The target was a rhodanese-like domain-containing protein from the Roseobacteraceae, possibly just one domain of it. The site was a patch where a helix and its neighboring loops meet the C-terminal stretch of the chain, and the binder was an antibody Fv.

Target sequence: MPAKMHRRAFLVGGQTAFFAVLAAPLSAQRGQVLSPSEAFDALLADTMRIIDVRSREEWQETGVGSGVWPISMHESRFAERLFASKSLSGDRQIGLICATGGRSASLLGALIRAGNSSGYADISEGMLGSGSGPGWIASGLPTVPLDVALQNMPAELA

Starting Fv: VH: QVQLVESGGGSVQPGRSLRLSCEASGFTFSDYRMHWVRQPPGKGLEWVSSIKDSGSSTAYADSVKGRFTISRDNARNSLYLQMNSLRLEDTAFYYCAKGADAGSPFFYYFDYWGQGTLVTVSS VL: QSVLTQPPSASGTPGQRVTISCSGSSSNIRRSPLYWYQQLPGTAPKLLIYRSSKRASGVPDRFSGSRSGTSASLAISGLRSEDEADYYCAAQSLSAPGQIVFGTGTKVTVL

Predicted complex (target, then binder):
């Protein structure tokens, strides 16, 4: 029987404490960053869940990564669905992916500023690649059509 | 204690239909994907069909697609397999199997199995 | 065509180590996490190994699974007469979700 998730995983990069007048806001610290291949390996190892935050049109154009939850940051109820996803995921991390890394980095920054820095990671290359690397698709990682990805969503996240 | 009890097996002629049932207990049935797996006597295991926790999505092996229909009734903790247009090669033990919870994107956790029900298709 | 190939049989004497291989014909199947099932004579299958190397509840630690790239195996150390059974690997297709493939099966005989 697979074990239920009861333990925290410490996959997030370290927080540094600043003292006195030199302290920077916590939002200045880097969150955890993964390549698409690292994130997919974590998904397969059951230590991560992955959310594609792109628009529905973008999902339709490229497909969605195999095993990835399509939850658009451009649709209503995004925050509700994101936090339900984390709750459903237990101690697993949530990897955030968009097209080229801009949206997912901005979202991780907002989560850090709100005090939710642990439990999330940025898949900064995105689906399409960036200056950081080739991205999910060019790395040869599998995709599925949007309708298949939506059919695989847990009912709680719809 | 998880239990899965299959029923509805029997002997039928080619072209006829049978409906298998699986009664589940000892877990929250509506949280889990469910599966049918078959095994011809003296042969290996073959996945037949899967159904999502809500029943909203199904998958079938190519060998049964269009002939078999998986369904579930979450109020009764029951899984079903409607088998139409039965063929000689459908002769097998049919197992009900519990899968991973709905939050898992990959479904190979058949962590509990029933004892199987025999379907024999012969003229 | 998605096929998981296993040797048809393996054997050993009590106390020996037996290894069963599992290989796929498709890169998506070979990359998928692998699961191993034991089927004792006259019984339903039972889960031994999930996620390639993790033992299911109640499975003795003499059973171990491993994966190296696209190659996977089940090892039984300290072979016992009660280990005589059929063993199956399984995987899900990563590109055709919902498709599940069992290996061809290996009969382990204890001499």
């Amino acid at each position: 029987m697979p074990a239920k998730m009861h333990r925290r995983a410490f996959l997030v990069g370290g927080q540094t404490a600043f003292f006195a007048v030199l302290a920077a806001p916590l939002s200045a610290q880097r969150g955890q960053v993964l390549s698409p291949s690292e994130a997919f390996d974590a998904l397969l190892a059951d230590t991560m869940r992955i959310i594609d935050v792109r628009s529905r049109e973008e999902w339709q154009e490229t497909g969605v990564g195999s095993g990835v939850w399509p939850i658009s940051m451009h649709e209503s109820r995004f925050a509700e669905r994101l936090f339900a996803s984390k709750s459903l995921s237990g101690d697993r991390q949530i990897g955030l992916i968009c097209a080229t890394g801009g949206r997912s980095a901005s979202l991780l920054g907002a989560l850090i500023r709100a005090g939710n820095s642990s439990g999330y990671a940025d898949i900064s290359e995105g689906m399409l690649g960036s200056g950081s690397g080739p991205g999910w698709i060019a790395s040869g990682l599998p995709t599925v059509p949007l309708d298949v990805a939506l059919q695989n969503m847990p009912a709680e996240l719809a | 204690q998880v239990q899965l009890v299959e029923s509805g097996g029997g002997s039928v002629q080619p072209g006829r239909s049978l409906r298998l049932s699986c009664e589940a207990s000892g877990f929250t049935f509506s949280d889990y994907r469910m599966h049918w797996v078959r095994q011809p006597p003296g042969k290996g295991l073959e996945w037949v069909s899967s159904i999502k926790d809500s029943g909203s999505s199904t998958a079938y092996a190519d060998s049964v697609k269009g002939r078999f229909t998986i369904s579930r009734d979450n109020a009764r903790n029951s899984l079903y397999l409607q088998m139409n247009s039965l063929r000689l090669e459908d002769t097998a033990f049919y197992y009900c199997a519990k899968g991973a919870d709905a939050g898992s994107p990959f479904f190979y956790y058949f962590d509990y199995w029933g004892q199987g029900t025999l379907v024999t298709v012969s003229s | 065509q998605s096929v998981l190939t296993q040797p048809p049989s393996a054997s050993g004497t009590p106390g020996q180590r037996v290894t069963i291989s599992c290989s796929g014909s498709s890169s998506n199947i070979r990359r998928s996490p692998l699961y191993w099932y034991q089927q004792l004579p006259g019984t339903a299958p039972k889960l031994l190994i999930y996620r390639s190397s993790k033992r299911a509840s109640g499975v003795p630690d003499r059973f171990s699974g491993s994966r190296s790239g696209t190659s996977a195996s089940l090892a039984i150390s300290g072979l016992r007469s009660e280990d005589e059974a059929d063993y199956y690997c399984a995987a899900q297709s990563l590109s055709a979700p919902g498709q599940i493939v069992f290996g061809t099966g290996t009969k382990v005989t204890v001499l």

Every structure and binding change here was computed, and none was measured. Numbering runs sequentially along each chain rather than following an antibody scheme. Binder residues are labeled VH or VL, and the rest belong to the target.

In the starting model, CDR-H3 placed VH P105 against L43, R49 and G67, and VH F106 against L43, L44 and G67. CDR-H2 met Q151, while the light chain loops covered F40, D41, L44, D46 and P142. Each mutant was built on, and compared with, the best design so far, beginning with this one.

The mutant bearing VH F107P was predicted to engage the target about as tightly as the starting design. The phenylalanine, in CDR-H3, had only grazed N152, whereas proline rested against it. The pose shifted, however, and VH K52 stopped packing against Q151. The gain and loss may have canceled, and the replacement was not kept.

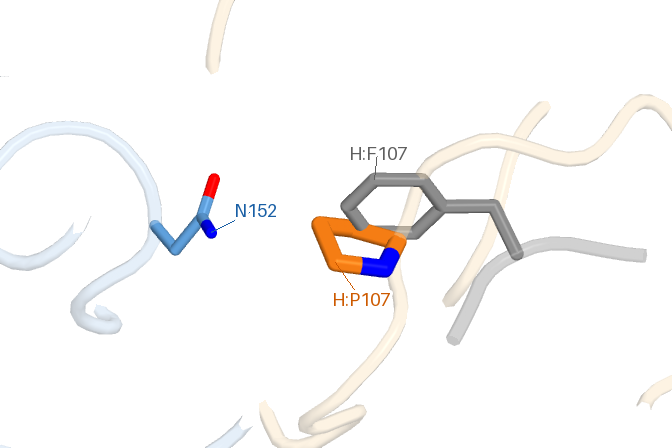
VH F107P beside target N152, with the old side chain in gray, the new one in orange and target residues in blue. In every panel, a dashed line is a polar contact in that particular model; the text goes by what most predictions agree on, which may be fewer bonds.

The short version for VH F106R: likely much worse binding, by the prediction. The phenylalanine had lain against L43, L44 and G67, and with arginine no reliable binding pose emerged. A pair of leucines and a glycine make a good bed for an aromatic ring, but offer little to repay the cost of stripping water from a charged group. That mismatch probably explains the result.

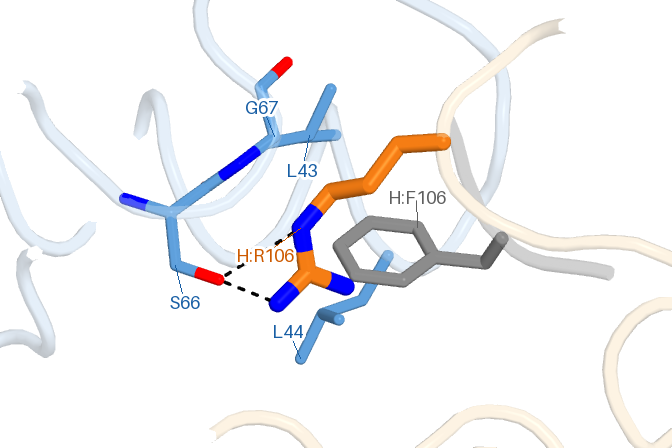
VH F106R with target L43, L44, S66 and G67.

The next mutant carried VH S57K in CDR-H2, and what followed for predicted binding was impairment. Serine and lysine both lay against Q151, so the longer, charged side chain found no new partner. Elsewhere, VH D101 came close to D46, an unfavorable meeting of negative charges. That may have contributed, although the contacts did not show how a change at VH 57 would bring it about. Serine stayed.

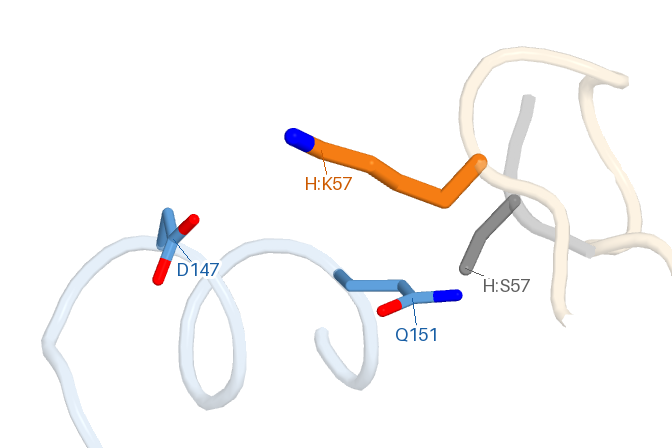
VH S57K with target D147 and Q151.

Mutant VL A56L behaved in the model as a binder roughly equivalent to the starting design. Neither alanine nor leucine at this CDR-L2 position made a lasting contact with the target. Extra hydrophobic bulk presumably had nothing to bury itself against, and the replacement was dropped.

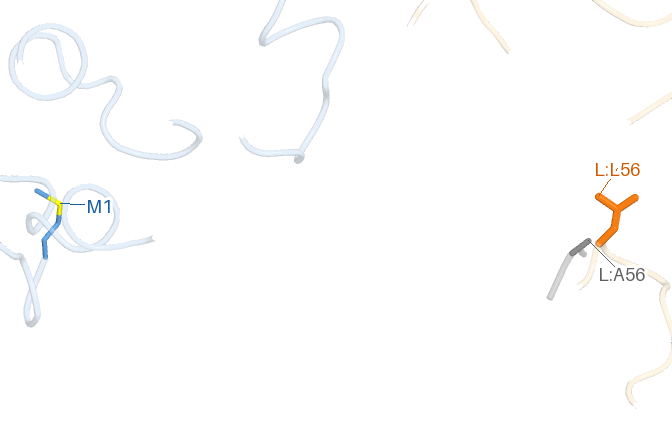
VL A56L with target M1.

The mutant bearing both VH G103N and VH F107P was predicted to engage the target more tightly than the starting design. The glycine's backbone hydrogen bond to R49 gave way to asparagine packing against P154, while VH P107 only brushed N152, as the phenylalanine had. The pose shifted, bringing VL P97 onto P145. At the same time VH K52 lost its packing with Q151, and VL R31 and VL L94 lost theirs with F40.

Since VH F107P alone had been neutral, the asparagine seemed to matter, but it was never tried without the proline and may have depended on it. Removing a glycine and adding a proline both restrict a backbone, so the pair may have settled CDR-H3 into a better-fitting shape. This mutant became the best design so far.

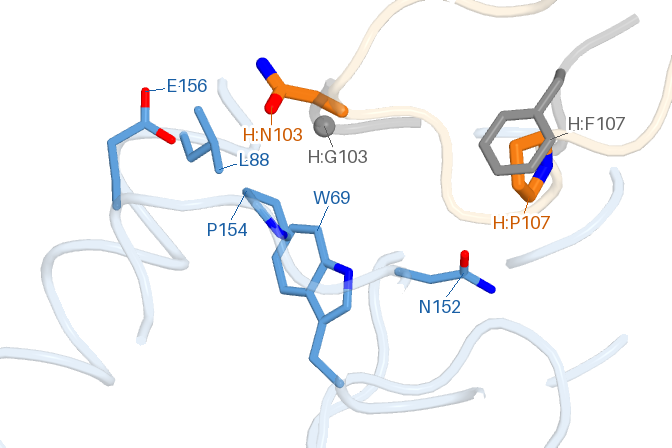
VH G103N and VH F107P with target W69, L88, N152, P154 and E156.

The short version for VL R31Y: likely no real change in predicted binding. In the shifted pose, this CDR-L1 arginine had been hydrogen bonding to the backbone of S139 and G140. Tyrosine instead lay against F40, L141 and P142, a nonpolar surface suited to a ring. VL P97 also picked up V144, while VH F106 lost contact with F40. It looked like an even trade of hydrogen bonding for packing, and arginine stayed.

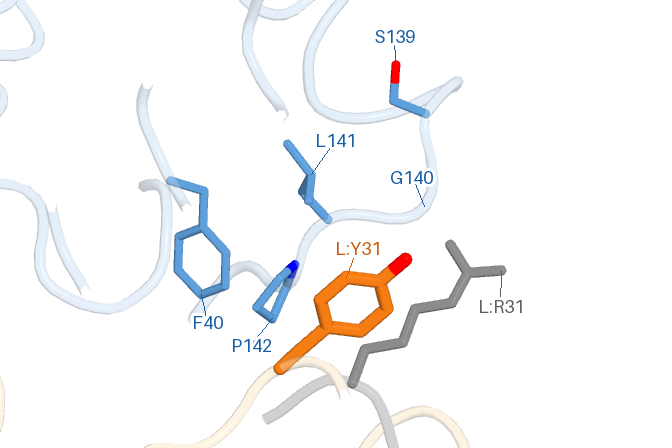
VL R31Y with target F40, S139, G140, L141 and P142.

The binder was then changed by VL R31D together with VL P97I, and the computed consequence was weaker binding. Aspartate touched P142 but lost the arginine's hydrogen bonds, as expected of a side chain that cannot donate them to backbone carbonyls. In CDR-L3, isoleucine kept the proline's contact with V148 but not that with P145. VH R33 also switched its hydrogen bond from N152 to the Q151 backbone, and VH F106 left F40. Either replacement could have been responsible, and neither was kept.

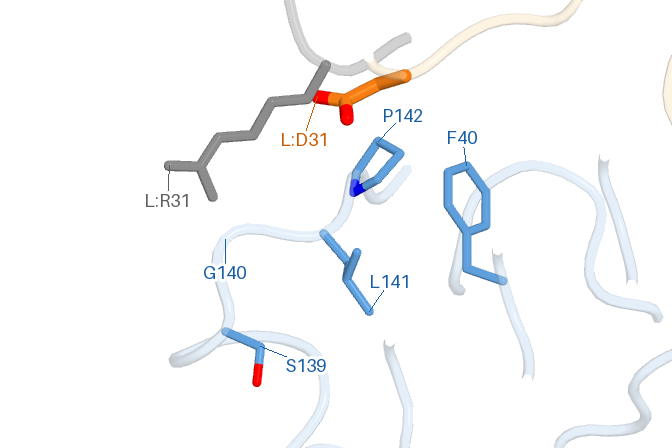
VL R31D with target F40, S139, G140, L141 and P142.

Mutant VL R51E behaved as a compromised binder in the prediction. The CDR-L2 arginine had hydrogen bonded to the L44 backbone and lain against L44 and D46. Glutamate gave up those contacts and put a negative charge next to D46, so repulsion was the natural explanation. The losses reached further too: VH F106 left F40, VH Y108 lost its hydrogen bond to N152, and VL P97 came off P145. The arginine was retained.

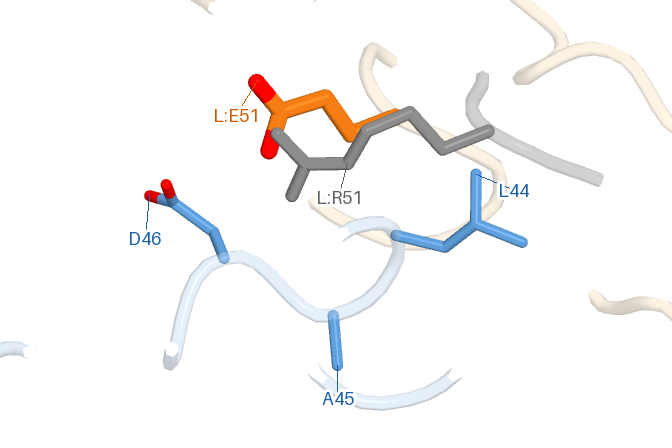
VL R51E with target L44, A45 and D46.

The mutant bearing VH A102P was predicted to hold the target more tightly than the best design so far. Alanine had made no consistent contact, and proline only skimmed P154. VH R33 moved its hydrogen bond from N152 to the Q151 backbone and VH F106 left F40, but the same changes had appeared in the weaker VL R31D/P97I mutant, so the contacts did not explain the gain. One possibility is that proline held CDR-H3 nearer its bound shape, lowering the cost of ordering the loop. This became the best design so far, now carrying VH A102P, G103N and F107P.

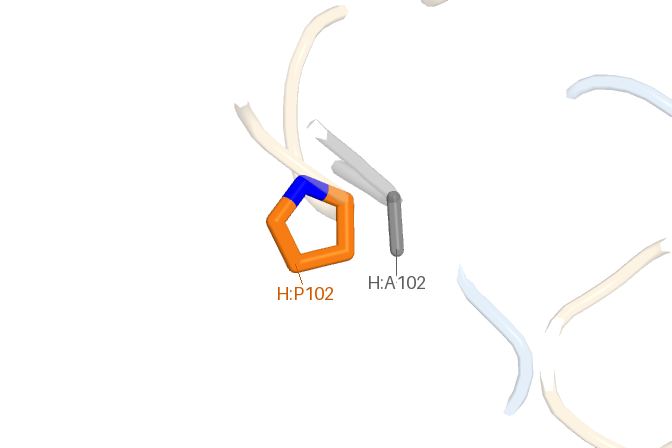
VH A102P, with no target residue near enough to be drawn.

The short version for VH Y108K: likely worse binding, according to the model. The tyrosine in CDR-H3 had hydrogen bonded to N152, and lysine bonded to Q151 instead. One hydrogen bond evidently could not stand in for another. A rigid ring may present its donor at less cost than a flexible, charged chain does, and may also help support the loop. Tyrosine stayed.

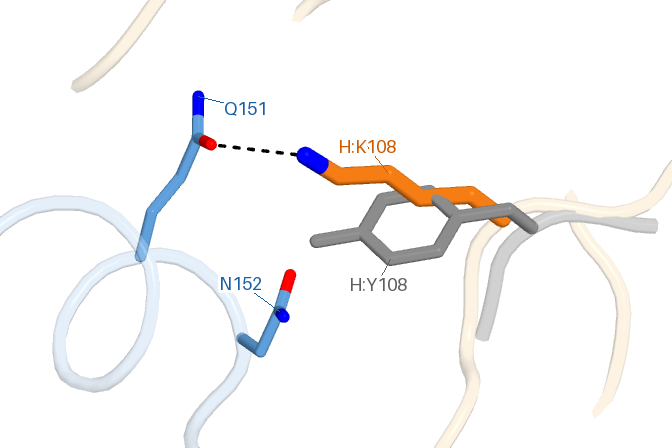
VH Y108K with target Q151 and N152.

Next came VH P105K, and what followed for predicted binding was severe impairment. Proline had nestled against L43, R49 and G67. The lysine mutant adopted a different pose, in which the new side chain formed a salt bridge with D41. A long, positive residue would be an awkward fit for a snug spot beside R49, and it would also lack proline's hold on the backbone. The new salt bridge apparently came nowhere near compensating, and the replacement was discarded.

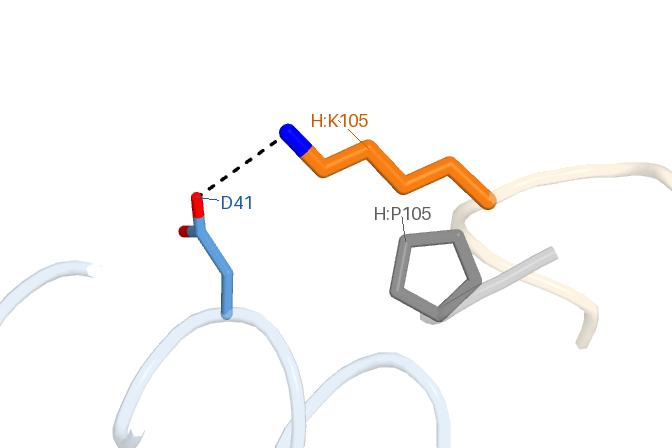
VH P105K with target D41, with the old binder laid onto the new pose.

Mutant VL R31Y, built this time on the design containing VH P102, behaved as an improved binder in the model. Here the arginine had merely lain against F40, without its earlier hydrogen bonds to S139 and G140. Tyrosine covered both F40 and P142, although VH K52 lost a hydrogen bond to the M153 backbone.

The likely difference from the earlier, neutral result was that the arginine now had less to give up, so the ring's packing counted as a net gain. A replacement can be worth trying again once the interface around it has changed. VL Y31 was carried forward in the best design so far.

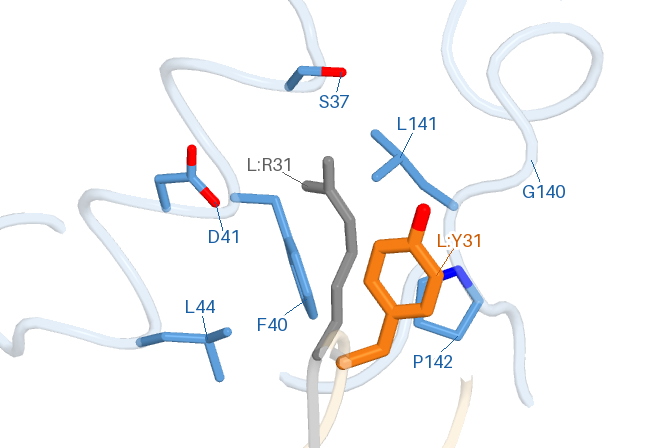
VL R31Y with target S37, F40, D41, L44, G140, L141 and P142.

The mutant bearing VH P105L and VH F106P was predicted to engage the target far less tightly than the best design so far. The original proline had contacted L43, R49 and G67, and the phenylalanine L43, L44, S66 and G67. With both replaced, the model could not place the binder convincingly. The blame could not be divided, but both new residues were nonpolar, which suggested that this site needed a particular shape as well as hydrophobicity. Neither was kept.

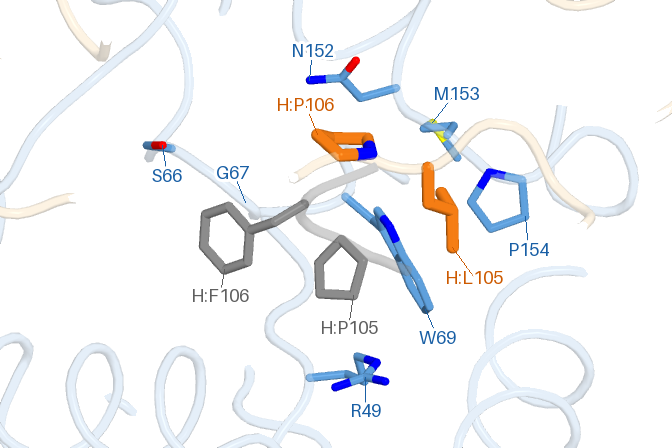
VH P105L and VH F106P with target R49, S66, G67, W69, N152, M153 and P154, with the mutant laid onto the earlier design's pose.

The short version for VH F106G: likely far worse binding, as computed. Glycine removed the ring that had covered L43, L44, S66 and G67, and again no dependable pose was found. Because glycine brought no charge, the earlier arginine result probably reflected more than a misplaced charge. Loss of the ring was common to every mutant at this position, and phenylalanine stayed.

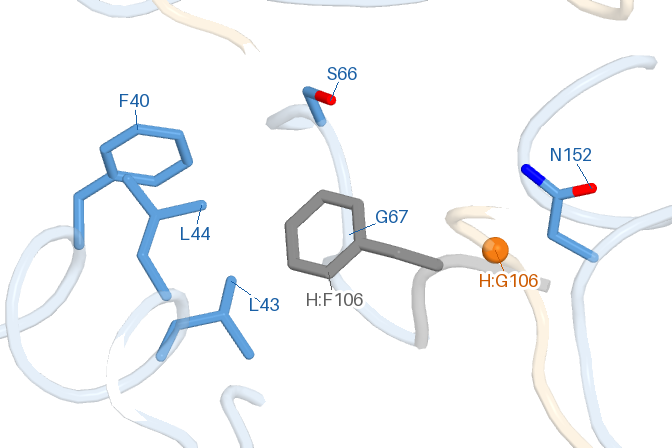
VH F106G with target F40, L43, L44, S66, G67 and N152, with the mutant laid onto the earlier design's pose.

The binder was changed by VH P102S, and the predicted result was a steep loss of binding. Proline had only skimmed P154, and serine made similarly faint contact with N152, M153 and P154, so direct contacts did not account for it. Proline had now outperformed both alanine and serine here, which fitted the idea that its job was to shape CDR-H3. The serine was not kept.

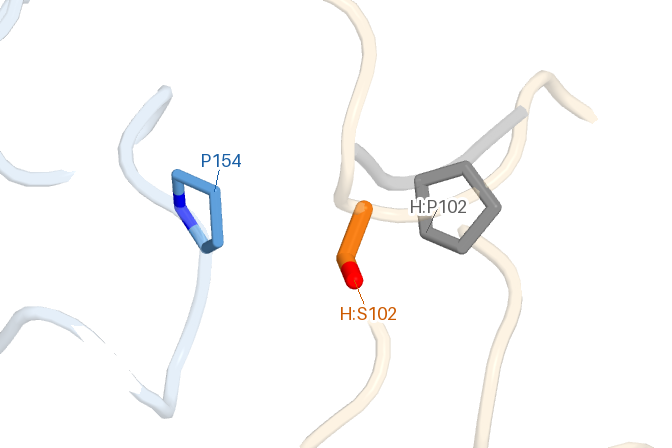
VH P102S with target P154.

The best design overall carried VH A102P, VH G103N, VH F107P and VL R31Y. It was predicted to bind far better than the starting Fv, and its interface was modeled with confidence.

Final Fv: VH: QVQLVESGGGSVQPGRSLRLSCEASGFTFSDYRMHWVRQPPGKGLEWVSSIKDSGSSTAYADSVKGRFTISRDNARNSLYLQMNSLRLEDTAFYYCAKGADPNSPFPYYFDYWGQGTLVTVSS VL: QSVLTQPPSASGTPGQRVTISCSGSSSNIRYSPLYWYQQLPGTAPKLLIYRSSKRASGVPDRFSGSRSGTSASLAISGLRSEDEADYYCAAQSLSAPGQIVFGTGTKVTVL

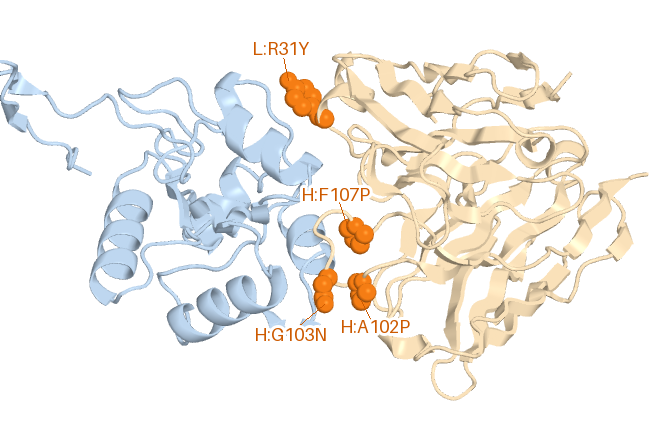
The whole final complex, with the target in pale blue, the binder in pale orange and the side chains that differ from the start as orange spheres.

So what did this target want? Above all, the predictions favored proline at VH 105 and phenylalanine at VH 106, fitted against L43, L44, R49, S66 and G67. Around that core they favored a constrained CDR-H3, with proline at VH 102 and the pairing of VH N103, against L88 and P154, with VH P107, against N152.

Along Q151 and N152, the favored design used hydrogen bonds from VH R33, K52, S57 and Y108, of which only the serine and tyrosine were tested. On the light chain, the predictions favored arginine at VL 51, forming a salt bridge with D46, and tyrosine at VL 31 over F40 and P142 once VH P102 was present. VL P33, L94 and P97 added nonpolar contacts with L44, P142 and V148, respectively.

The things to avoid, by these predictions, were disturbing the VH 105 and 106 pair, giving up the proline at VH 102, placing an acid beside D46, and putting lysine at VH 57 or 108. Extra bulk at VL 56, away from the interface, offered no predicted benefit.